The target is UPF0225 protein Rmet_0111 from Cupriavidus metallidurans.

Target sequence: MTNKGRAGTGPAPCPCGNGAYDTCCGRFHRGEASPPTAEALMRSRYSAYVLGDVSWLRQTWHASTCPPDLSADPGTNWLGLTVKSHAQQDATHATVEFVARYKVGGRAHRLHELSRFVFESREPGEASRWLYVDGDLREPA

Starting antibody Fv, numbered sequentially along each chain: VH: QVQLVQSGAEVKKPGASVKVSCKASGYLFLPQVDHWVRQAPGQGLEWMGYIIFGRSKAKYNEKFRGKATMTSDTSASTAYMELSSLRSDDTAVYYCARSLFQALSRLYWGQGTTVTVSS VL: DIVMTQSPSTLSASVGDRVTITCKASQDIDDDLAWYQQKPGKAPKLLISDASTLQSGVPSRFSGSGSGTEFTLTISSLQPDDFATYFCQQGLTLRLTFGQGTKLEIK

Here is the predicted structure of the unmutated complex.
């Protein structure tokens, strides 16, 4: 259990909003299970943003789009995640639409994205897993 | 600390094209916006358009629609801007400038790429 | 487009002077305004973000103020290194616009 996921008393809530971290996204971050759906992966990636877990973000990013020097966003206060929709187009392609709310310098913002995911082996001989590819940003009205 | 390094100066003839690159260090979780800005000799700054880095869609100042093409390659941490059908009045310094999507009043600039179009 | 109008276009001053440059937006942009310094042959350098936030490494003699439609950049005691062109930029929308610039010259 990492210090990043602890609140100091009792089980820490999962940043994604789905129960306790240790039994939700924490299982994925610790390598105890793989996210079973693109939505579960997206929630685990949001939790990784909140916790600054760059390793999880890189290993779940499709190699064709993964940046070489990803780093955390210090100074960002994450306020919550809302999953708007999850659609699986076929066995290996899915999309997740979400809104993440956050503050920087006391000002609230929204990240609204329709994210694309594929189910592929990351390395030859490994089991397939959901990977983030890219997404479309929705501008606020 | 974000640093942007642009490709070197270019000298072109009218009718040619040029592709300017802008390599970034330090990719962040939050969406980053690469703006392209030109500065003709002795003139002010003129916004050309943006691309949200890692997303394929670009938005252009109408003046540059059909003239400029903006793309990105996230695996190389590089944004590109291509100018087609060059004319002598395209002679300028071309800057890439980066902001976070939520912090558009905080641009960090590349060193600029001088494009000279001469007959 | 949000039009950014700077004044003056050129300002002559001496070392030690207090100088003020103004920037007017054609609509309310809250505090989404940046100030840049540009020297000949160099890229613009961010001085002030969010109308008044001084950037790291920028001397404290620089300050910004204002909100809504009127903004000022002040240099409290002009130094030789401060002779440059200054411009403002609104960041309310992704379609950025810049002021036309103010050239600060030695008298």
């Amino acid at each position: 259990m990492t210090n990043k996921g602890r609140a100091g008393t009792g089980p820490a809530p999962c940043p994604c909003g789905n129960g306790a971290y240790d039994t939700c996204c924490g299982r994925f971050h610790r390598g105890e299970a793989s996210p079973p759906t693109a939505e579960a992966l997206m929630r685990s990636r949001y939790s990784a943003y909140v916790l600054g877990d760059v390793s999880w973000l890189r290993q779940t990013w499709h190699a064709s789009t993964c940046p070489p020097d990803l780093s955390a966003d210090p100074g960002t206060n994450w306020l919550g995640l809302t999953v708007k929709s999850h659609a699986q187009q076929d066995a290996t392609h899915a999309t997740v639409e979400f809104v993440a709310r956050y503050k920087v310098g006391g000002r609230a913002h929204r990240l609204h994205e329709l994210s694309r995911f594929v189910f592929e082996s990351r390395e030859p001989g490994e089991a397939s897993r959901w990977l983030y590819v890219d997404g479309d940003l929705r501008e606020p009205a | 600390q974000v640093q942007l390094v642009q490709s070197g100066a270019e000298v072109k003839k009218p009718g040619a094209s040029v592709k300017v690159s802008c390599k970034a260090s330090g990719y962040l979780f939050l969406p980053q916006v690469d703006h392209w800005v030109r500065q003709a000799p002795g003139q002010g700054l003129e916004w050309m358009g943006y691309i949200i880095f890692g997303r394929s869609k670009a938005k252009y100042n109408e003046k540059f629609r059909g003239k400029a093409t903006m793309t990105s390659d996230t695996s190389a941490s590089t944004a590109y801007m291509e100018l087609s059908s060059l004319r002598s009045d395209d002679t300028a310094v071309y800057y890439c400038a980066r902001s976070l999507f939520q912090a558009l009043s905080r641009l960090y600039w590349g060193q600029g790429t001088t494009v000279t179009v001469s007959s | 487009d949000i039009v950014m109008t700077q004044s003056p276009s050129t300002l002559s001053a001496s070392v030690g002077d207090r100088v003020t440059i103004t920037c007017k937006a054609s609509q309310d942009i809250d505090d989404d305004l940046a100030w840049y310094q540009q020297k000949p042959g160099k890229a613009p350098k961010l001085l002030i973000s969010d109308a008044s936030t001084l950037q790291s490494g920028v001397p404290s003699r620089f300050s910004g103020s204002g909100s809504g439609t009127e903004f000022t950049l002040t240099i409290s005691s002009l130094q030789p290194d401060d002779f440059a062109t200054y411009f403002c930029q609104q960041g309310l929308t992704l379609r950025l616009t810049f002021g036309q610039g103010t050239k600060l010259e030695i008298k």

Nothing here is measured experimentally: all structures and binding effects are computational predictions.

## Candidate 1

Q: What does VH F101D do in CDR-H3?

A: It is expected to hurt, so the starting design remains the template, our best so far. VH Phe101 rests against target Leu137, a poor partner for a charged aspartate. That mismatch is only an inference, since the mutant cannot be placed reliably.

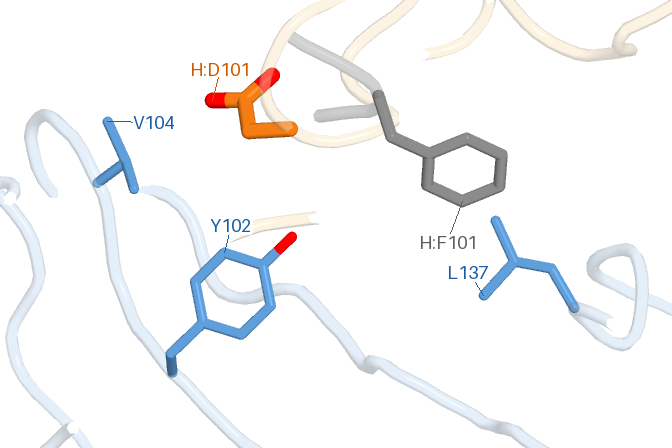
VH F101D, with the old side chain gray, the new one orange, and target Tyr102, Val104 and Leu137 blue. Here and below, any dashes link polar atoms that lie close in one sampled model; the discussion ignores those that don't recur across predictions.

## Candidate 2

Q: How does VH S105Q fare in the same loop?

A: Little change is expected, and the template stays. The serine has no lasting target contact, and the longer glutamine only grazes target Arg107.

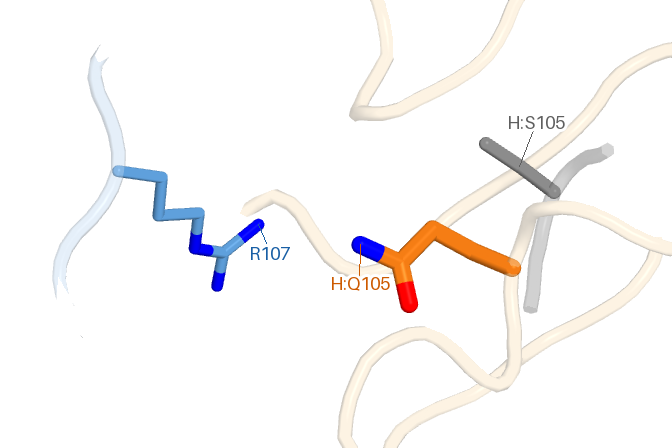
VH S105Q beside target Arg107.

## Candidate 3

Q: What about VH P31W in CDR-H1?

A: This mutation is expected to hurt and is dropped. VH Pro31 nestles against target Leu111 and Leu137. Tryptophan may be too bulky for that spot, though its modelled position is uncertain.

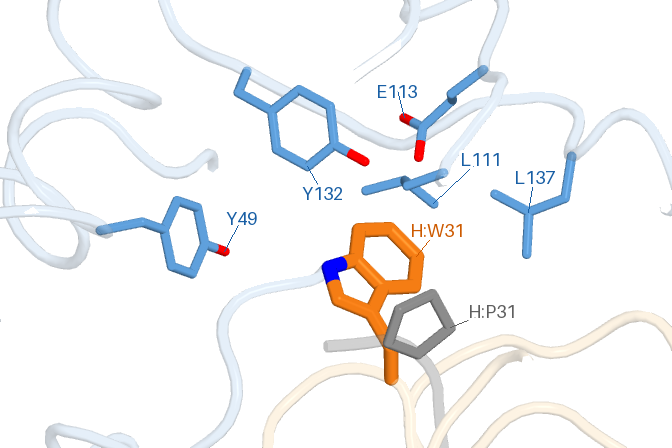
VH P31W with target Leu111, Glu113 and Leu137.

## Candidate 4

Q: What happens with VH F29N + VH L30T + VL D32Q?

A: The set is expected to hurt and is discarded. VH Phe29 and Leu30 lie against target aromatics, including Tyr49 and Trp78, while VL Asp32 pairs with target Arg107. Losing hydrophobic surface and a charge could both matter, but the new pose is unreliable and no single mutation can be blamed.

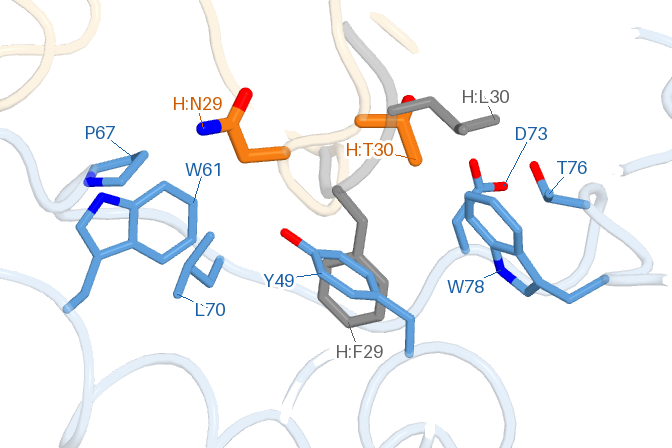
VH F29N + VH L30T among target Tyr49, Asp73 and Trp78.

## Candidate 5

Q: How does VH Y27I + VH L28Y + VH L30M compare?

A: Predicted binding is about the same, so the template holds. The original residues touch target Leu70, Asp73 and Trp78, among others. Their replacements keep substantial hydrophobic surface, which may suffice, but there is no trustworthy pose to check.

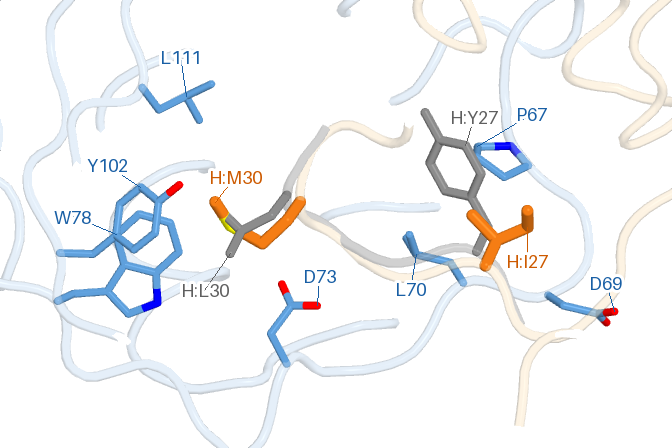
VH Y27I + VH L30M with target Pro67, Leu70 and Trp78.

## Candidate 6

Q: And VH Y27L + VH L28H + VH F29L?

A: It is expected to be neutral and is not kept. VH Leu27 loses the tyrosine's packing but retains backbone hydrogen bonds to target Asp69 and Ser71, which need no particular side chain. VH His28 adds a hydrogen bond to target Asp73, and VH Leu29 still meets target Tyr49.

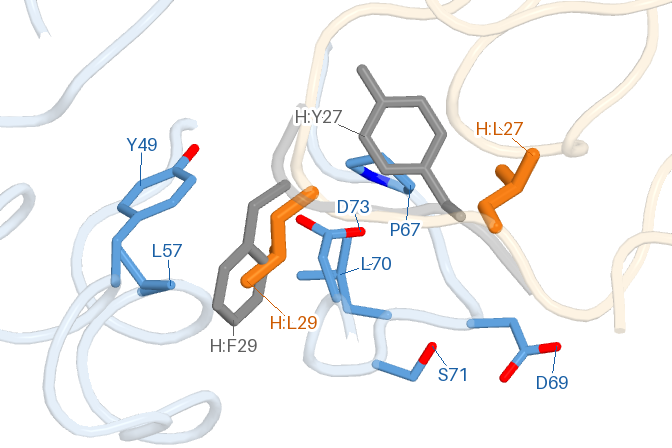
VH Y27L + VH F29L near target Tyr49, Asp69 and Ser71.

## Candidate 7

Q: What does VH F29L do alone?

A: It is expected neither to help nor to hurt, leaving the template unchanged. Leucine keeps target Tyr49 and trades packing against Ala72 and Asp73 for Leu57, Trp61, Leu70 and Ser71, apparently an even exchange.

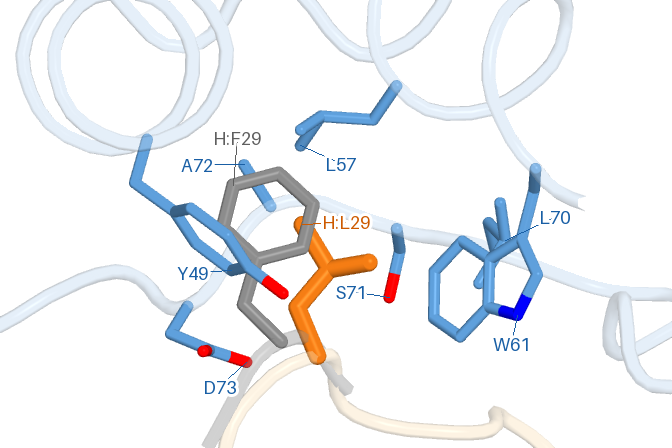
VH F29L with target Tyr49, Leu57 and Trp61.

## Candidate 8

Q: What follows from VH I52V in CDR-H2?

A: No real difference is expected, and isoleucine stays. Both side chains reach target Leu137, so the extra carbon seems dispensable.

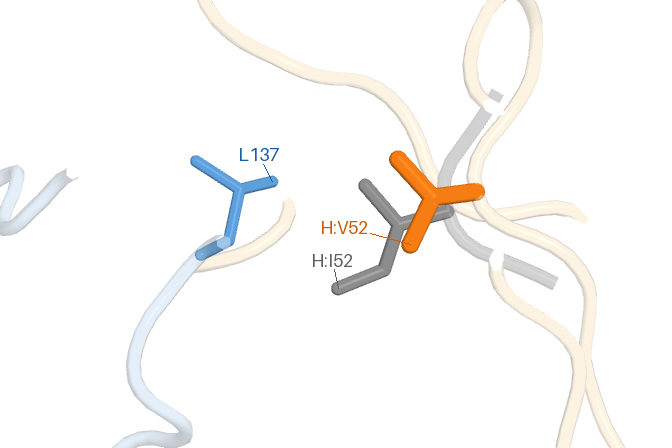
VH I52V beside target Leu137.

## Candidate 9

Q: How does VH A103P + VH S105Q + VL T53N fare?

A: The trio is expected to help greatly and becomes the template. None of the old residues has a stable target contact. Now VH Pro103 sits against target Val104 and His109, while VH Gln105 and VL Asn53 just brush target Arg107 and Gly105, respectively. Nearby, VH Gln102 gains a backbone hydrogen bond to target Tyr102.

Proline may both add packing and stiffen CDR-H3. However, only VH S105Q has been tried alone, with little effect, so the credit belongs to the set.

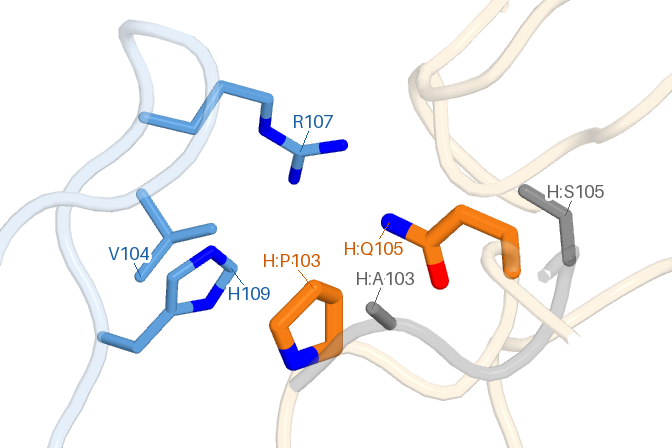
VH A103P + VH S105Q with target Val104, Arg107 and His109.

## Candidate 10

Q: What does VL D50Y do in CDR-L2?

A: The prediction is roughly a tie, so aspartate stays. Tyrosine gives up a salt bridge to target Arg107 for broader packing and hydrogen bonds to target His109 and the Val104 backbone. Meanwhile, CDR-H1 loses backbone hydrogen bonds to target Asp73. The gains and losses plausibly cancel.

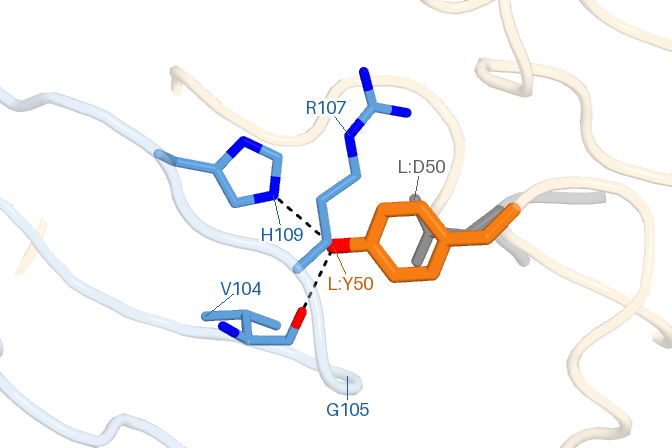
VL D50Y among target Val104, Gly105, Arg107 and His109.

## Candidate 11

Q: What about VH Q102N in CDR-H3?

A: It is expected to help and joins the template. Asparagine preserves the contacts with target Tyr102, His109 and Pro140 and adds a hydrogen bond to the backbone of target Arg110. Being one carbon shorter seems to put the amide where that backbone can use it.

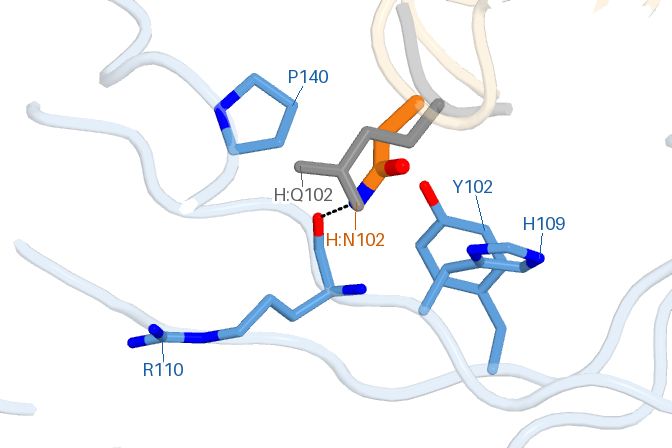
VH Q102N with target Tyr102, His109, Arg110 and Pro140.

## Candidate 12

Q: How does VH Y50V compare?

A: This CDR-H2 mutation is expected to hurt slightly and is left out. Neither residue holds a target contact in this template, so the effect may be indirect. VH Arg55 loses its salt bridge to target Glu113, but VH Lys59 gains one to target Glu139, leaving the cause unclear.

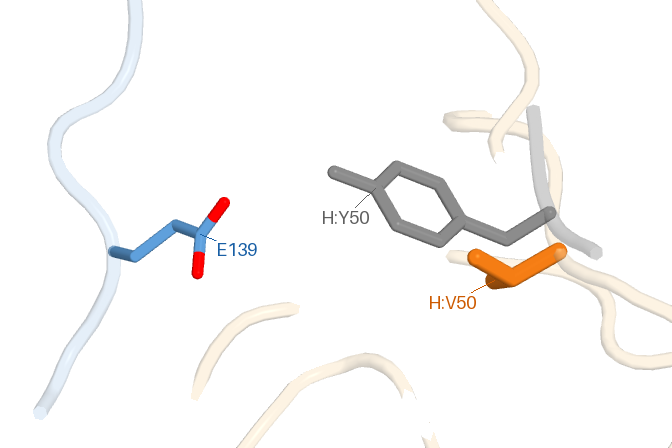
VH Y50V with target Glu139.

## Candidate 13

Q: What does VH F29L do on the current template?

A: Here it is expected to hurt, so phenylalanine stays. VH Phe29 now has more extensive contacts than at the start, including target Gly52 and Val54, which leucine misses. That may be why a previously neutral swap becomes costly.

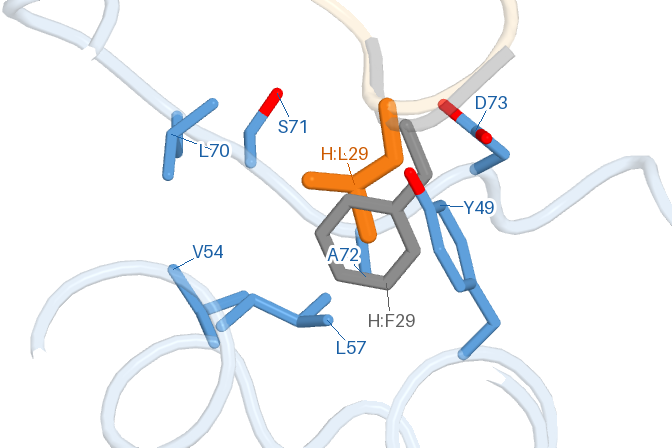
VH F29L among target Tyr49, Val54, Leu57 and Leu70.

## Candidate 14

Q: What happens with VH N102W?

A: Tryptophan is expected to hurt badly and is rejected. It keeps the contacts with target Tyr102, His109 and Pro140 but loses the hydrogen bond to the target's Arg110 backbone. Glutamine lacks that bond too, so the size of this penalty may also reflect the ring's bulk.

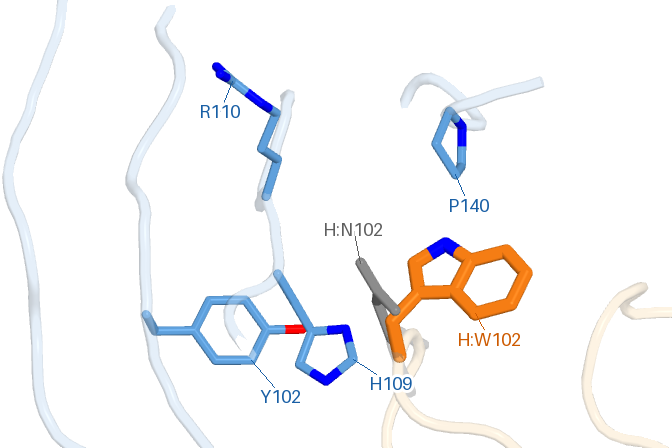
VH N102W with target Tyr102, His109, Arg110 and Pro140.

## Candidate 15

Q: How does VH L30Y fare?

A: It is expected to hurt a great deal, and the template stands. Leucine fits against target Trp78, Tyr102 and Leu111. Tyrosine loses the last two and hydrogen-bonds to target Asp73 and Thr76, apparently a poor substitute for hydrophobic packing.

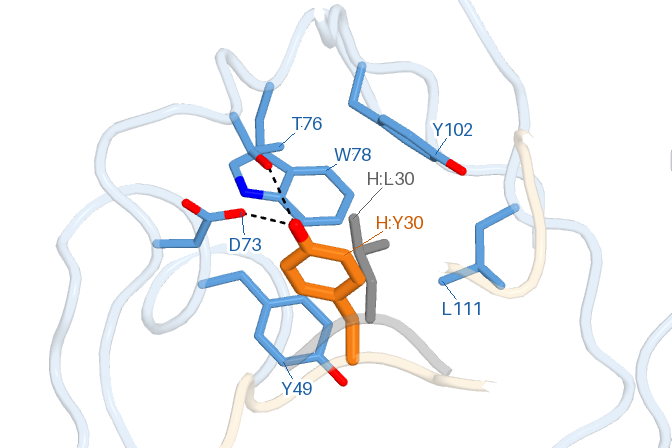
VH L30Y among target Asp73, Thr76, Trp78, Tyr102 and Leu111.

## Candidate 16

Q: What about VH F29I + VH L30H + VH F101Y?

A: Together they are expected to hurt severely, and none is kept. The original residues cover hydrophobic patches around target Tyr49, Trp78 and Leu137, respectively. Altered shape and added polarity could disturb these, but with no dependable pose or matching single mutations, the cause stays open.

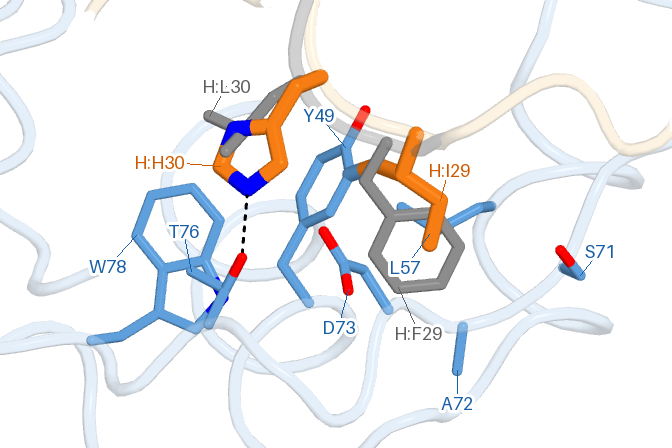
VH F29I + VH L30H near target Tyr49, Leu57 and Trp78.

## Candidate 17

Q: What does VL L94H do in CDR-L3?

A: Histidine is expected to help slightly and enters the template. It keeps leucine's contact with target Glu139 and also reaches Pro140, while VH Lys59 gains a salt bridge to the same glutamate. Either addition could explain the small gain.

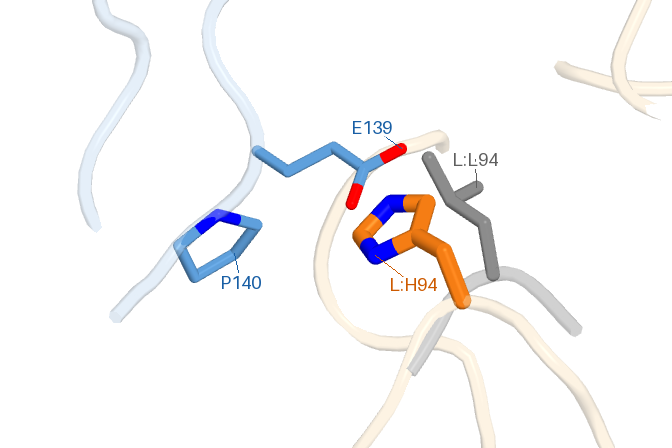
VL L94H beside target Glu139 and Pro140.

## Candidate 18

Q: How does VH Y27I compare on its own?

A: Binding is expected to stay level, and tyrosine remains. Isoleucine loses target Pro68 but still touches Pro67 and Leu70 and pairs its backbone with target Asp69 and Ser71. The main chain seems to matter more here than the ring.

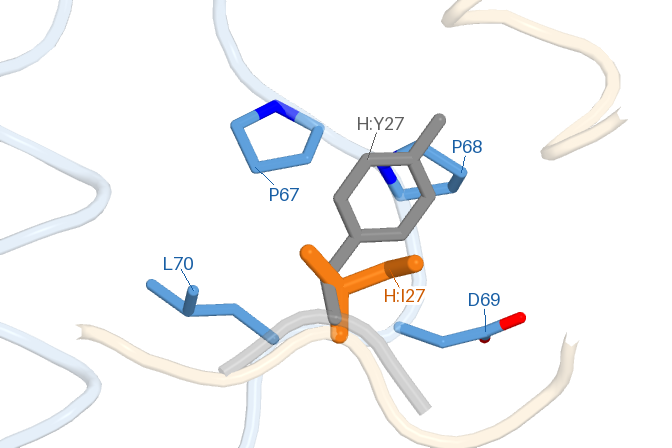
VH Y27I along target Pro67, Pro68, Asp69 and Leu70.

## Candidate 19

Q: What happens with VH L28S + VH F29L + VL H94L?

A: The combination is expected to hurt sharply and is set aside. VH Ser28 swaps packing against target Asp73 for a hydrogen bond, VH Leu29 misses target Gly52 and Val54, and VL Leu94 gives up target Pro140. Candidates 13 and 17 suggest that both leucines contribute to the loss, while the serine's share is unknown.

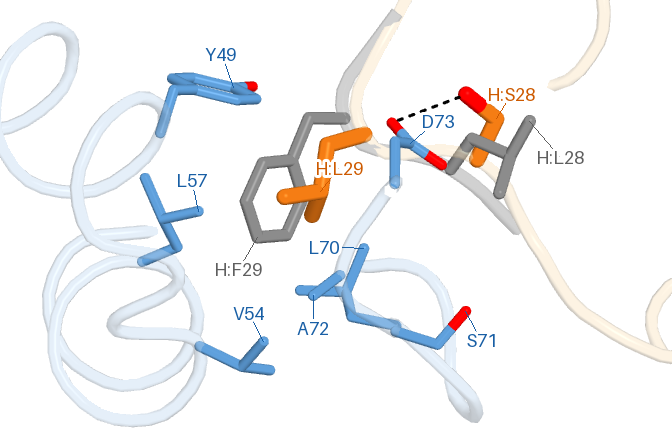
VH L28S + VH F29L with target Tyr49, Val54 and Asp73.

## What the predictions favor

The best design is candidate 17, which is predicted to bind far better than the start. It carries VH Q102N + VH A103P + VH S105Q + VL T53N + VL L94H.

Its sequence: VH: QVQLVQSGAEVKKPGASVKVSCKASGYLFLPQVDHWVRQAPGQGLEWMGYIIFGRSKAKYNEKFRGKATMTSDTSASTAYMELSSLRSDDTAVYYCARSLFNPLQRLYWGQGTTVTVSS VL: DIVMTQSPSTLSASVGDRVTITCKASQDIDDDLAWYQQKPGKAPKLLISDASNLQSGVPSRFSGSGSGTEFTLTISSLQPDDFATYFCQQGLTHRLTFGQGTKLEIK

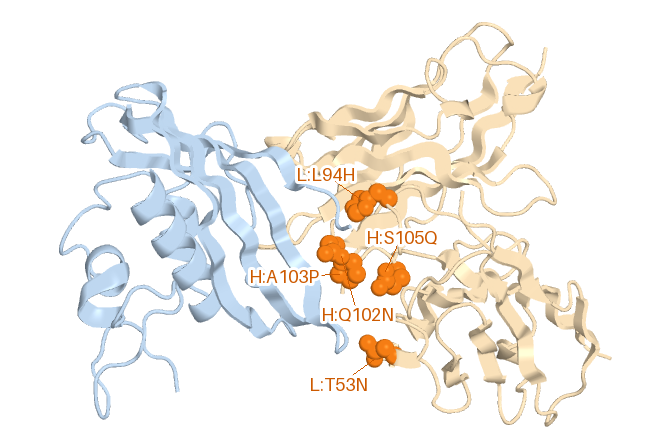
The final complex, with the target pale blue, the binder pale orange and side chains that differ from the start as orange spheres.

In CDR-H1, the predictions favor well-fitted hydrophobic side chains: VH Phe29 against target Tyr49, Val54 and Leu57, VH Leu30 against target Trp78 and Tyr102, and compact VH Pro31 against target Leu111 and Leu137. VH position 27 pairs through its backbone and accepts either tyrosine or isoleucine.

In CDR-H3, they favor hydrophobic VH Phe101 on target Leu137 and the short amide of VH Asn102 at the target's Arg110 backbone. VH Pro103, which meets target His109, is favored as part of its trio. Charges complete the modelled interface: VL Asp31 and Asp32 pair with target Arg107, VH Arg55 with target Glu113, and VH Lys59 with target Glu139, where VL His94 offers a small extra benefit.

The predictions argue against tryptophan at VH 31 or 102, tyrosine at VH 30, aspartate at VH 101, and trimming VH Phe29 to leucine once its ring reaches target Gly52 and Val54.